User: The target is a universal stress protein from Nocardioides pantholopis.

Target sequence: MKLILIGIDGSTTASAAATRAADLASRYGARLHVVCVHRPDSEGRGRVSDAERALAVVQEERARLLAFHDDITIDALPGRPAEVLVEQAADLDADLVVVGNRRLQSPLRGLGSIAGAVTHHAECDVYVVHTT

Starting binder: SRYRRYRELKERLEELLRERLPGYKPDVLYDRDPSGNEYLLIYLARTSDALSAEEIARVVREVAPEYEVEKMMRRGDEVYFKFIRRRRPLQ

Computed backbone of the complex, before any changes:
């Protein structure tokens, strides 16, 4: 196992999943790649917006995760979270994609939309971290 | 994939900017807008007082000649550049 990919959004659910991913990366001597996906820029406005906020999110998460693992890379990318994560996993030849999943009220609904889409479409193993 | 050129540029630009501008910590990002324009966003956090915006533009031209500067601004201790991908071949 050489590369683990984790998607984050600044929530405690995503941070819990990222901690689990960092622990796994440390145990396998793998690189942890941390991505925050944001909405694309507005047409022609020229303002720095969601990209800058996503950068801050991944920078803060990397700083926190260094307590658990030392080989961490980050990126902030425009698009839809599940689509971007699946594409990044393929582009980087990731061995594992880690996603958080908030526990649902109904036992008939096991996975959130992002976790479900990543699990369905990823060409590598997917690790779903269930959180409270 | 559509991210291969960006990943190549990010790795190379960050490496060269760290090497040539040691007073700055670079972060290179990719963005696009609804019209299909593609952008490189370069954030440079100052770690010393050394400065040359011209050197930053020169490094980008060397590595990513298909991109040209659209916007530059200073935001506290950070310098921000936005580069837009040209839609015509280079001359």
């Amino acid at each position: 196992m050489k590369l683990i990919l984790i998607g984050i959004d600044g929530s405690t659910t995503a941070s819990a999943a990222a901690t689990r991913a960092a622990d796994l990366a440390s145990r396998y001597g793998a690189r942890l790649h941390v991505v925050c996906v944001h909405r694309p820029d507005s047409e022609g406005r020229g303002r720095v917006s969601d990209a800058e906020r996503a950068l801050a999110v991944v920078q803060e998460e990397r700083a926190r995760l260094l307590a658990f693992h030392d080989d961490i890379t980050i990126d902030a990318l425009p698009g839809r979270p599940a689509e971007v994560l699946v594409e990044q996993a393929a582009d980087l030849d990731a061995d594992l994609v880690v996603v958080g999943n908030r526990r649902l009220q109904s036992p008939l609904r096991g996975l959130g939309s992002i976790a479900g889409a990543v699990t369905h479409h990823a060409e590598c193993d997917v690790y779903v971290v269930h959180t409270t | 994939s559509r991210y291969r050129r960006y990943r190549e540029l990010k790795e190379r630009l960050e490496e060269l900017l760290r090497e040539r501008l040691p007073g700055y910590k670079p972060d290179v990002l990719y963005d696009r807008d609804p019209s299909g324009n593609e952008y490189l966003l370069i954030y440079l956090a100052r770690t010393s007082d050394a400065l040359s915006a011209e050197e930053i533009a020169r490094v980008v031209r060397e590595v990513a000649p298909e991109y040209e500067v659209e916007k530059m601004m200073r935001r506290g201790d950070e310098v921000y550049f936005k580069f837009i991908r040209r839609r015509r071949p280079l001359q």

Model: All structures and outcomes here are computed predictions; none is a measurement.

User: Does the binder mutation Tyr80Phe improve recognition of the target?

Model: No, predicted recognition is about the same, and the starting design stays. Either ring on the binder's fourth strand rests against target Val48, which suggests that the tyrosine hydroxyl adds little.

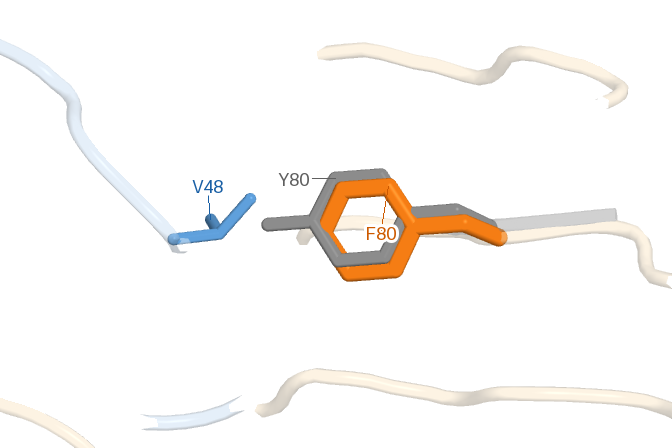
Tyr80Phe beside target Val48, with the old side chain gray, the new one orange and the target's residues blue. Each close-up shows one of several predicted models, with close polar atoms joined by dashes; the discussion ignores those that don't recur across predictions.

User: Imagine the starting design with only Tyr6Glu. How would its affinity compare?

Model: Predicted affinity is far lower. Tyr6, on the binder's first helix, hydrogen-bonds to target Asp75 and lies against it and Leu77. The variant cannot be placed reliably on the target, plausibly because glutamate removes the ring's packing and brings a negative charge to an aspartate.

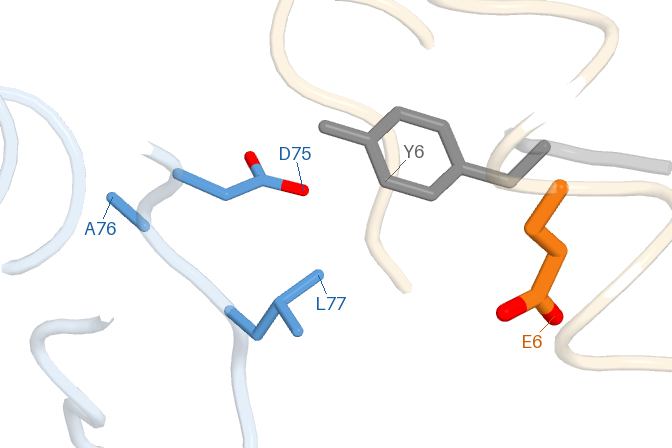
Tyr6Glu laid onto the earlier design's pose, with target Asp75, Ala76 and Leu77.

User: Are Pro34Met, Arg75Tyr and Tyr80His together predicted to strengthen or weaken binding?

Model: They are predicted to weaken it greatly. In the starting binder, loop residue Pro34 touches target Ser42, Arg75 on the third strand forms a salt bridge with target Glu52, and Tyr80 meets target Val48. No dependable complex emerges for the variant. Losing the charge pair may matter, but the three effects cannot be separated.

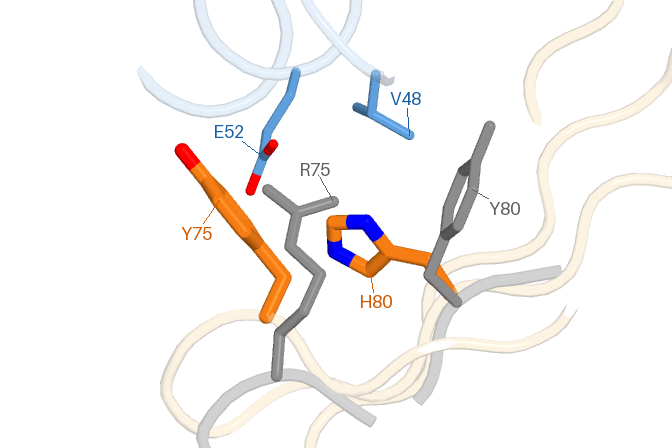
Arg75Tyr and Tyr80His overlaid on the earlier pose, with target Val48 and Glu52.

User: Does Lys71Glu improve recognition?

Model: No, predicted recognition becomes far worse, with no trustworthy binding arrangement. Lys71, on the binder's third strand, only grazes target Gly46 and Arg47, so its contacts do not explain a loss this large.

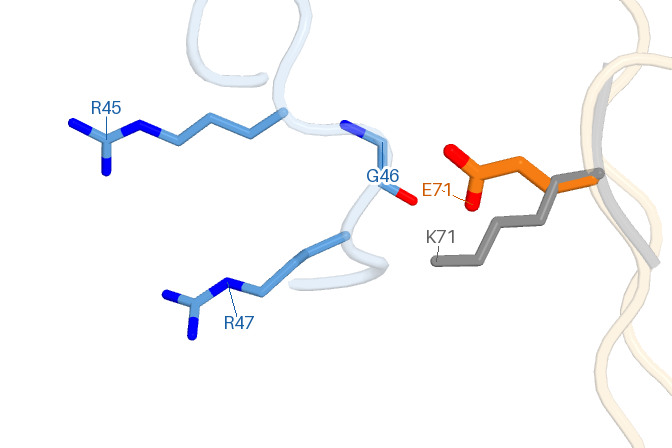
Lys71Glu placed on the earlier pose, near target Arg45, Gly46 and Arg47.

User: Suppose the starting design carries Lys25Tyr and Arg75Trp. How does its affinity compare?

Model: Computed affinity is much lower, so the starting design remains the best so far. The mutations remove a possible repulsion between binder loop residue Lys25 and target Arg62, but also the salt bridge from binder Arg75 to target Glu52. The new contacts are uncertain. Both variants lacking Arg75 fare badly, hinting that the bridge matters, though neither isolates it.

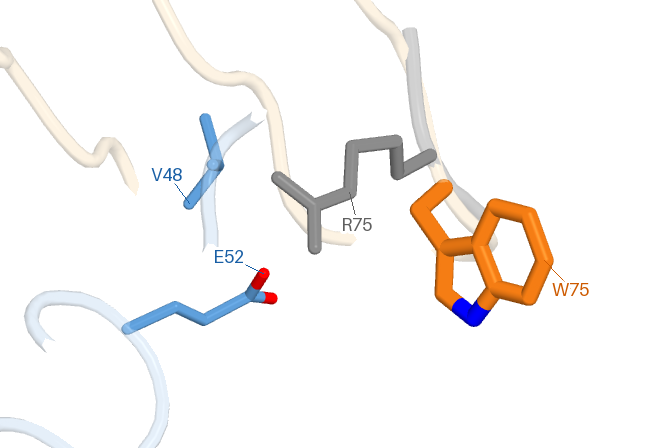
Arg75Trp superimposed on the earlier pose, with target Val48 and Glu52.

User: Is Arg32Val predicted to strengthen or weaken binding?

Model: It is predicted to strengthen it, and is carried forward. Arg32, on the binder's first strand, touches target Pro78 and shares a backbone hydrogen bond with target Asp41. Valine lacks that bond in this model but nestles against target Pro40 and Pro78. A compact nonpolar side chain probably suits these proline rings better than a long charged one.

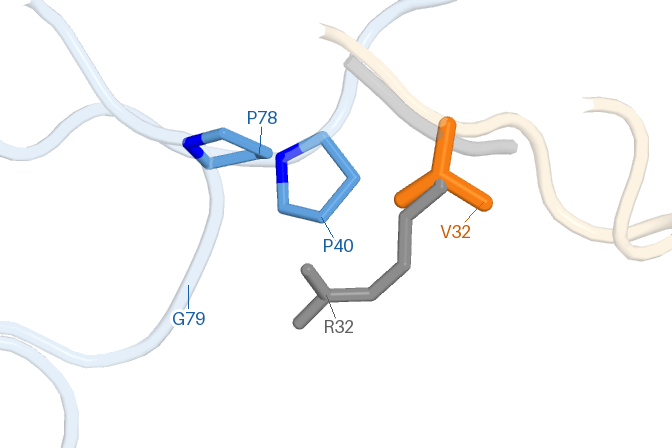
Arg32Val with target Pro40, Pro78 and Gly79.

User: Does adding Leu29Ala, Tyr43Gln and Tyr80Leu improve recognition?

Model: Yes, predicted recognition improves, and all three are kept. On the binder's strands, Leu29 touches target Ala51, Leu55 and Ala76, and Tyr43 touches target Glu52 and Leu55; their smaller replacements retain only Leu55. Leu80 reaches target Glu52, whereas Tyr80 has no steady partner in the preceding design.

Elsewhere, binder Lys10 gains a hydrogen bond to the backbone of target Ile74, binder Asp27 gains a salt bridge with target Arg62, and binder Glu78 no longer sits near the like-charged target Glu52. Smaller side chains may let the sheet settle better, but no single mutation can take the credit.

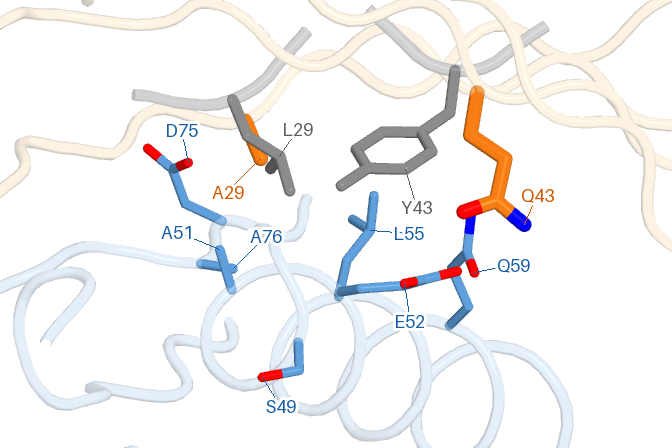
Leu29Ala and Tyr43Gln with target residues including Ala51, Glu52, Leu55 and Ala76.

User: Imagine the best design so far with only Val28Met added. How would its affinity compare?

Model: Predicted affinity is higher, and Met28 is retained. On the first strand, valine barely reaches target Asp75, while methionine brushes target Leu55, Asp75 and Ala76. The benefit may be indirect: binder Tyr3 gains packing against target Pro78 and Glu87, and binder Asp27 against target Ile74.

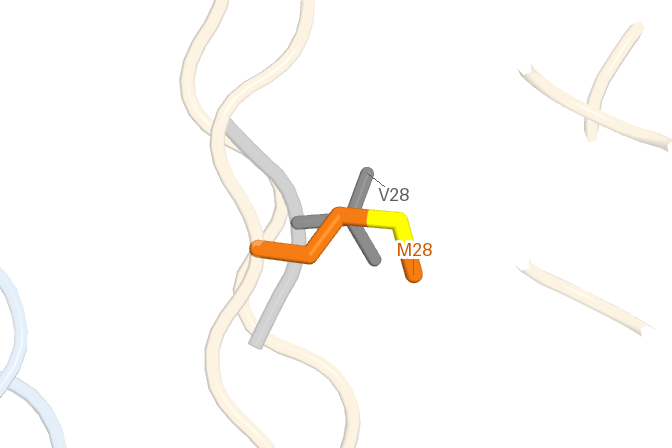
Val28Met, with no target residue close enough to be drawn.

User: Should Ser1Glu with Gln43Asn strengthen or weaken binding?

Model: Neither; predicted binding stays about the same, and the pair is dropped. Binder Ser1 hydrogen-bonds to target Asp91, whereas glutamate rests against it despite their like charges, so the chain's tip seems tolerant. Either amide at binder position 43 only skims target Leu55 and Gln59.

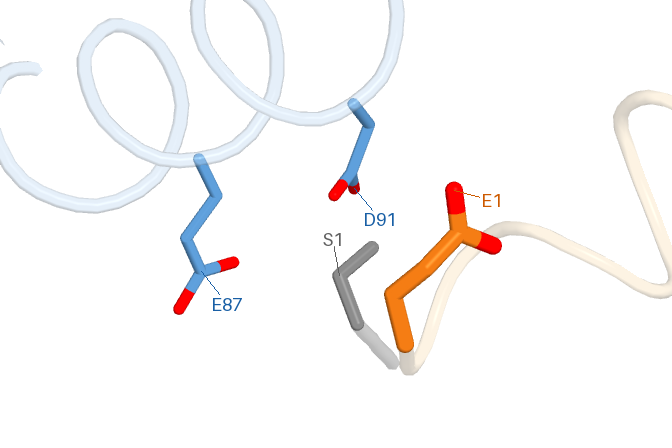
Ser1Glu near target Glu87 and Asp91.

User: Does Gln43Leu give better recognition?

Model: No, predicted recognition is essentially unaffected, so Gln43 stays. Leucine on the second strand turns a marginal contact with target Leu55 into nonpolar packing, but binder Leu41 loses its contact with target Glu52. The two changes may offset each other.

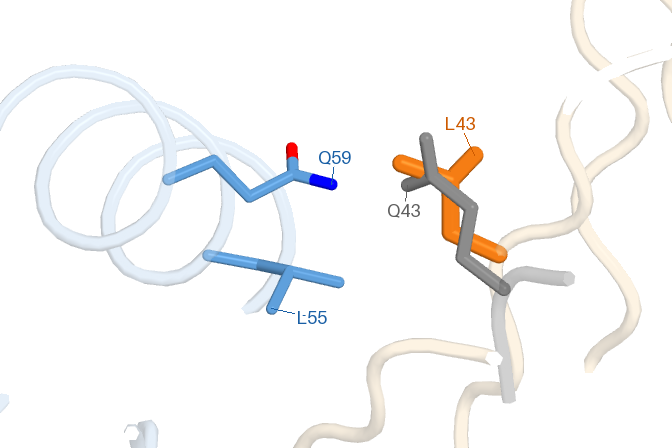
Gln43Leu beside target Leu55 and Gln59.

User: If Arg4His is the only difference from the best design so far, how does affinity compare?

Model: Expected affinity is comparable, and the mutation is not kept. Neither side chain at this position on the first helix holds a steady contact with the target, which fits the lack of effect.

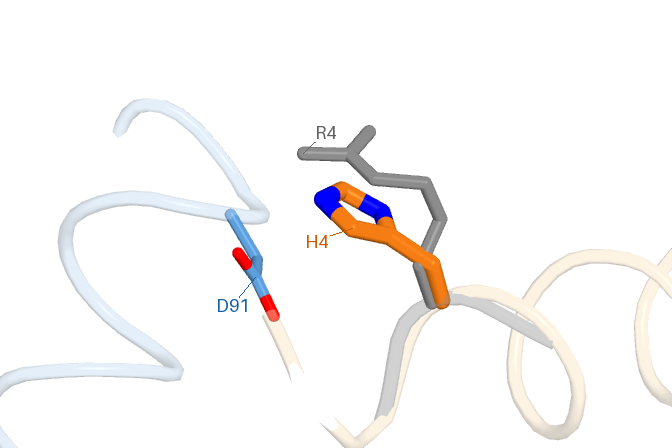
Arg4His with target Asp91.

User: Are Lys10Leu and Asp33Ser predicted to strengthen or weaken binding?

Model: They are predicted to weaken it sharply, leaving no convincing complex. Lys10, on the binder's first helix, bonds to the backbone of target Ile74 and forms a salt bridge with target Asp75; a leucine side chain can do neither. Binder Asp33, on the first strand, lies against target Asp41, so its replacement could also contribute.

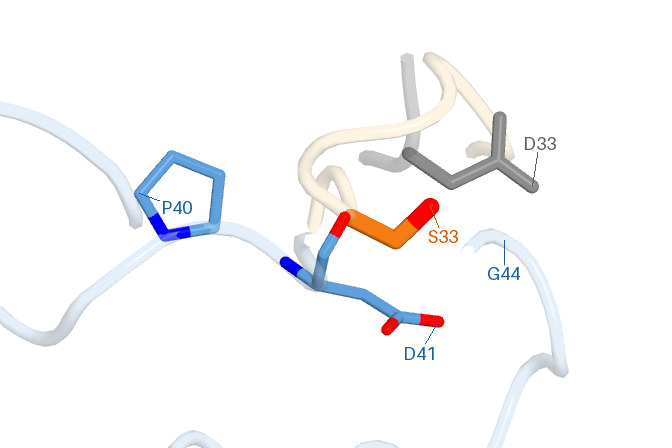
Asp33Ser laid onto the earlier pose, with target Pro40, Asp41 and Gly44.

User: Do Arg4Lys and Lys10Glu improve recognition?

Model: No, modelled recognition is far worse, and the variant's placement is unreliable. Arg4Lys preserves the charge at a position that has no steady contact and tolerates histidine. Lys10Glu is therefore the likelier cause, since it replaces the positive partner of target Asp75 with another acid and removes the donor to target Ile74.

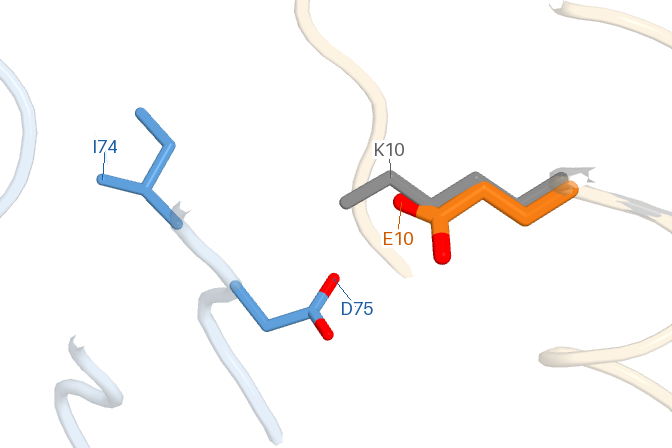
Lys10Glu overlaid on the earlier pose, with target Ile74 and Asp75.

User: Picture a version with Arg2Lys and Tyr30Arg. How would its affinity compare?

Model: Predicted affinity is lower than for the best design so far. Near the binder's tip, Arg2 pairs with target Glu83 and Glu87, while lysine reaches only Glu87. On the first strand, Arg30 keeps tyrosine's backbone bonds to target His38 and Ala76 and its contact with Pro78, but loses Leu77. Binder Tyr3 also loses target Pro78. Reduced charge pairing, reduced packing or both could be responsible.

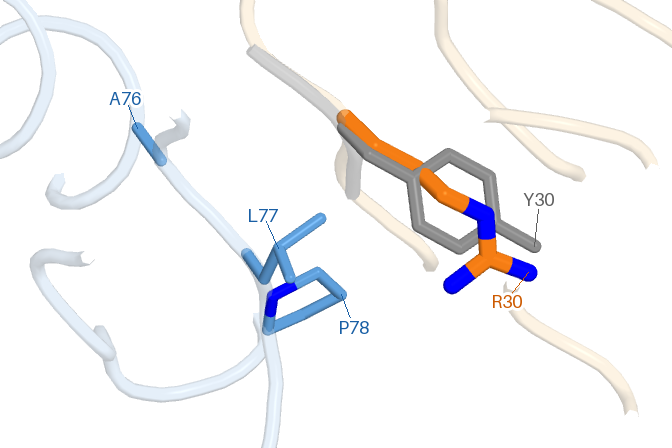
Tyr30Arg with target Ala76, Leu77 and Pro78.

User: Is the Lys10Ala, Leu80Tyr variant expected to bind more strongly or more weakly?

Model: It is expected to bind far more weakly, and its contacts cannot be assigned with confidence. Alanine cannot make lysine's bonds to target Ile74 and Asp75. Binder Leu80 only grazes target Glu52, though restoring the bulkier tyrosine might disturb the fit. Every variant replacing Lys10 so far fares badly, but always alongside another mutation.

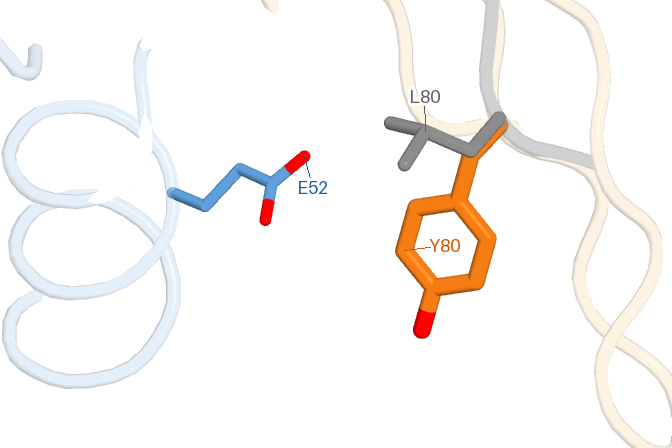
Leu80Tyr placed on the earlier pose, beside target Glu52.

User: Do Leu9Ile and Arg46Asn confer improved recognition?

Model: Yes, predicted recognition improves, and both are carried forward. Neither position 9 on the binder's first helix nor position 46 in a loop has a steady target contact, before or after. Binder Ala29 gains packing with target Ala76 while binder Tyr30 loses it with target Leu77, so the contacts offer no clear explanation.

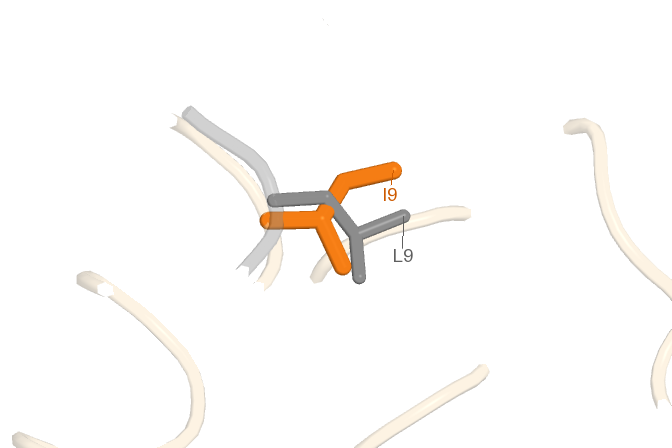
Leu9Ile, with no target residue near enough to show.

User: Imagine this new design with Met28Phe. How would its affinity compare?

Model: Computed affinity is roughly unchanged, so Met28 stays. Both side chains make only glancing contact with target Leu55, Asp75 and Ala76. This strand position appears to accept either large nonpolar residue without gripping the target directly.

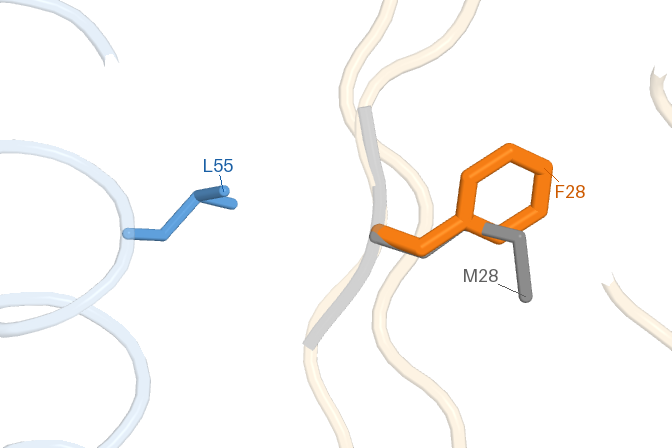
Met28Phe near target Leu55.

User: Are Arg7Gln and Ala29Val predicted to strengthen or weaken binding?

Model: They are predicted to weaken it. Arg7, on the binder's first helix, forms a salt bridge with target Asp75, hydrogen-bonds to Gln88 and leans on Leu92. Glutamine hydrogen-bonds to the first two but gives up the charge pair and the packing. Binder Val29 touches target Leu55 and Ala76 as alanine does, while nearby binder Asp27 loses packing against target Gln59 and Ile74. Either the lost charge or the added bulk could account for the decline.

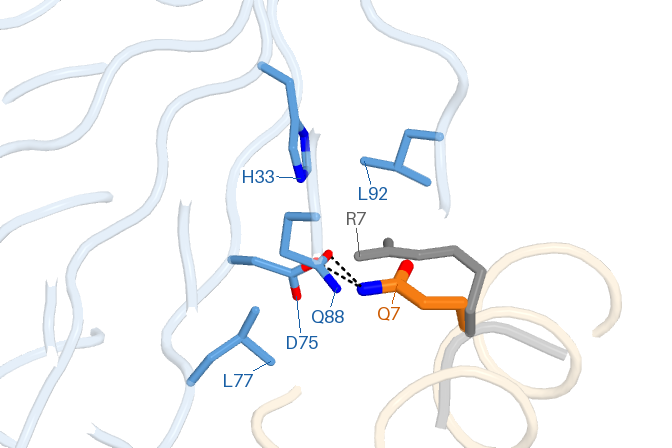
Arg7Gln with target residues including Asp75, Gln88 and Leu92.

User: Does Tyr39Phe improve recognition?

Model: No, predicted recognition worsens, and Tyr39 stays. On the binder's second strand, tyrosine hydrogen-bonds to the backbone of target Gly46 and lies against Gly46 and Val48. Phenylalanine touches target Val48 and Ala51 instead. Binder Tyr30 and Asp31 also lose their hydrogen bonds to target His38 and Asp41, respectively. The hydroxyl probably helps hold this target loop against the binder.

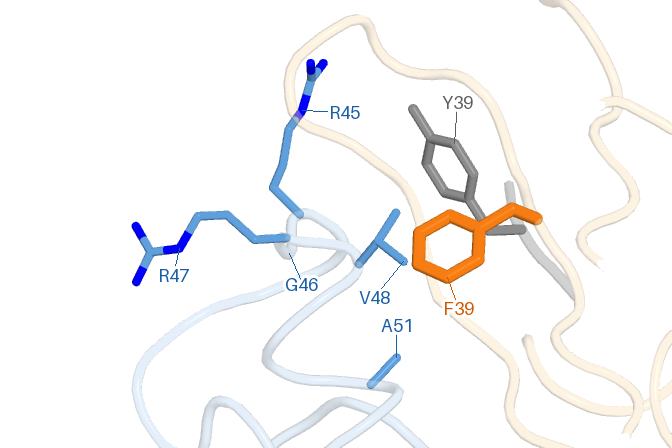
Tyr39Phe with target residues including Gly46, Val48 and Ala51.

User: Which design is best overall?

Model: It is the one combining Leu9Ile, Val28Met, Leu29Ala, Arg32Val, Tyr43Gln, Arg46Asn and Tyr80Leu. It is predicted to bind far better than the starting design, and its interface is modelled with confidence.

Final binder: SRYRRYREIKERLEELLRERLPGYKPDMAYDVDPSGNEYLLIQLANTSDALSAEEIARVVREVAPEYEVEKMMRRGDEVLFKFIRRRRPLQ

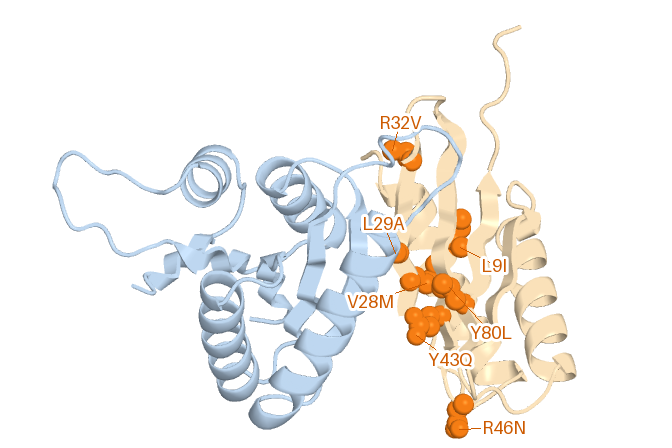
The whole final complex, with the target pale blue, the binder pale orange and the side chains that differ from the start as orange spheres.

User: What does this target want from a binder?

Model: The predictions favor positive and aromatic side chains in and just before the binder's first helix. Arg2 pairs with target Glu83 and Glu87, while Arg7 and Lys10 converge on target Asp75. Binder Tyr3 and Tyr6 cover target Leu77 and add hydrogen bonds.

Along the first strand, they favor Tyr30 pairing its backbone with target Ala76, an acid at binder position 27 facing target Arg62, and a compact nonpolar residue at position 32. Val32 improves the design on its own, although in the final model its contact is a backbone bond to target Asp41 and no longer the proline packing. Methionine or phenylalanine suits binder position 28. Ala29, Gln43 and Leu80, all smaller than the originals, are favored as a group opposite the target helix bearing Glu52 and Leu55. Binder position 39 does better with tyrosine's hydroxyl available to target Gly46.

The predictions argue against acids at binder positions 6 and 71, though the reason at 71 is unclear. They also disfavor replacing binder Lys10 or Arg75 and, more tentatively, Arg2, Arg7 or Tyr30, with all of that evidence coming from combined mutations.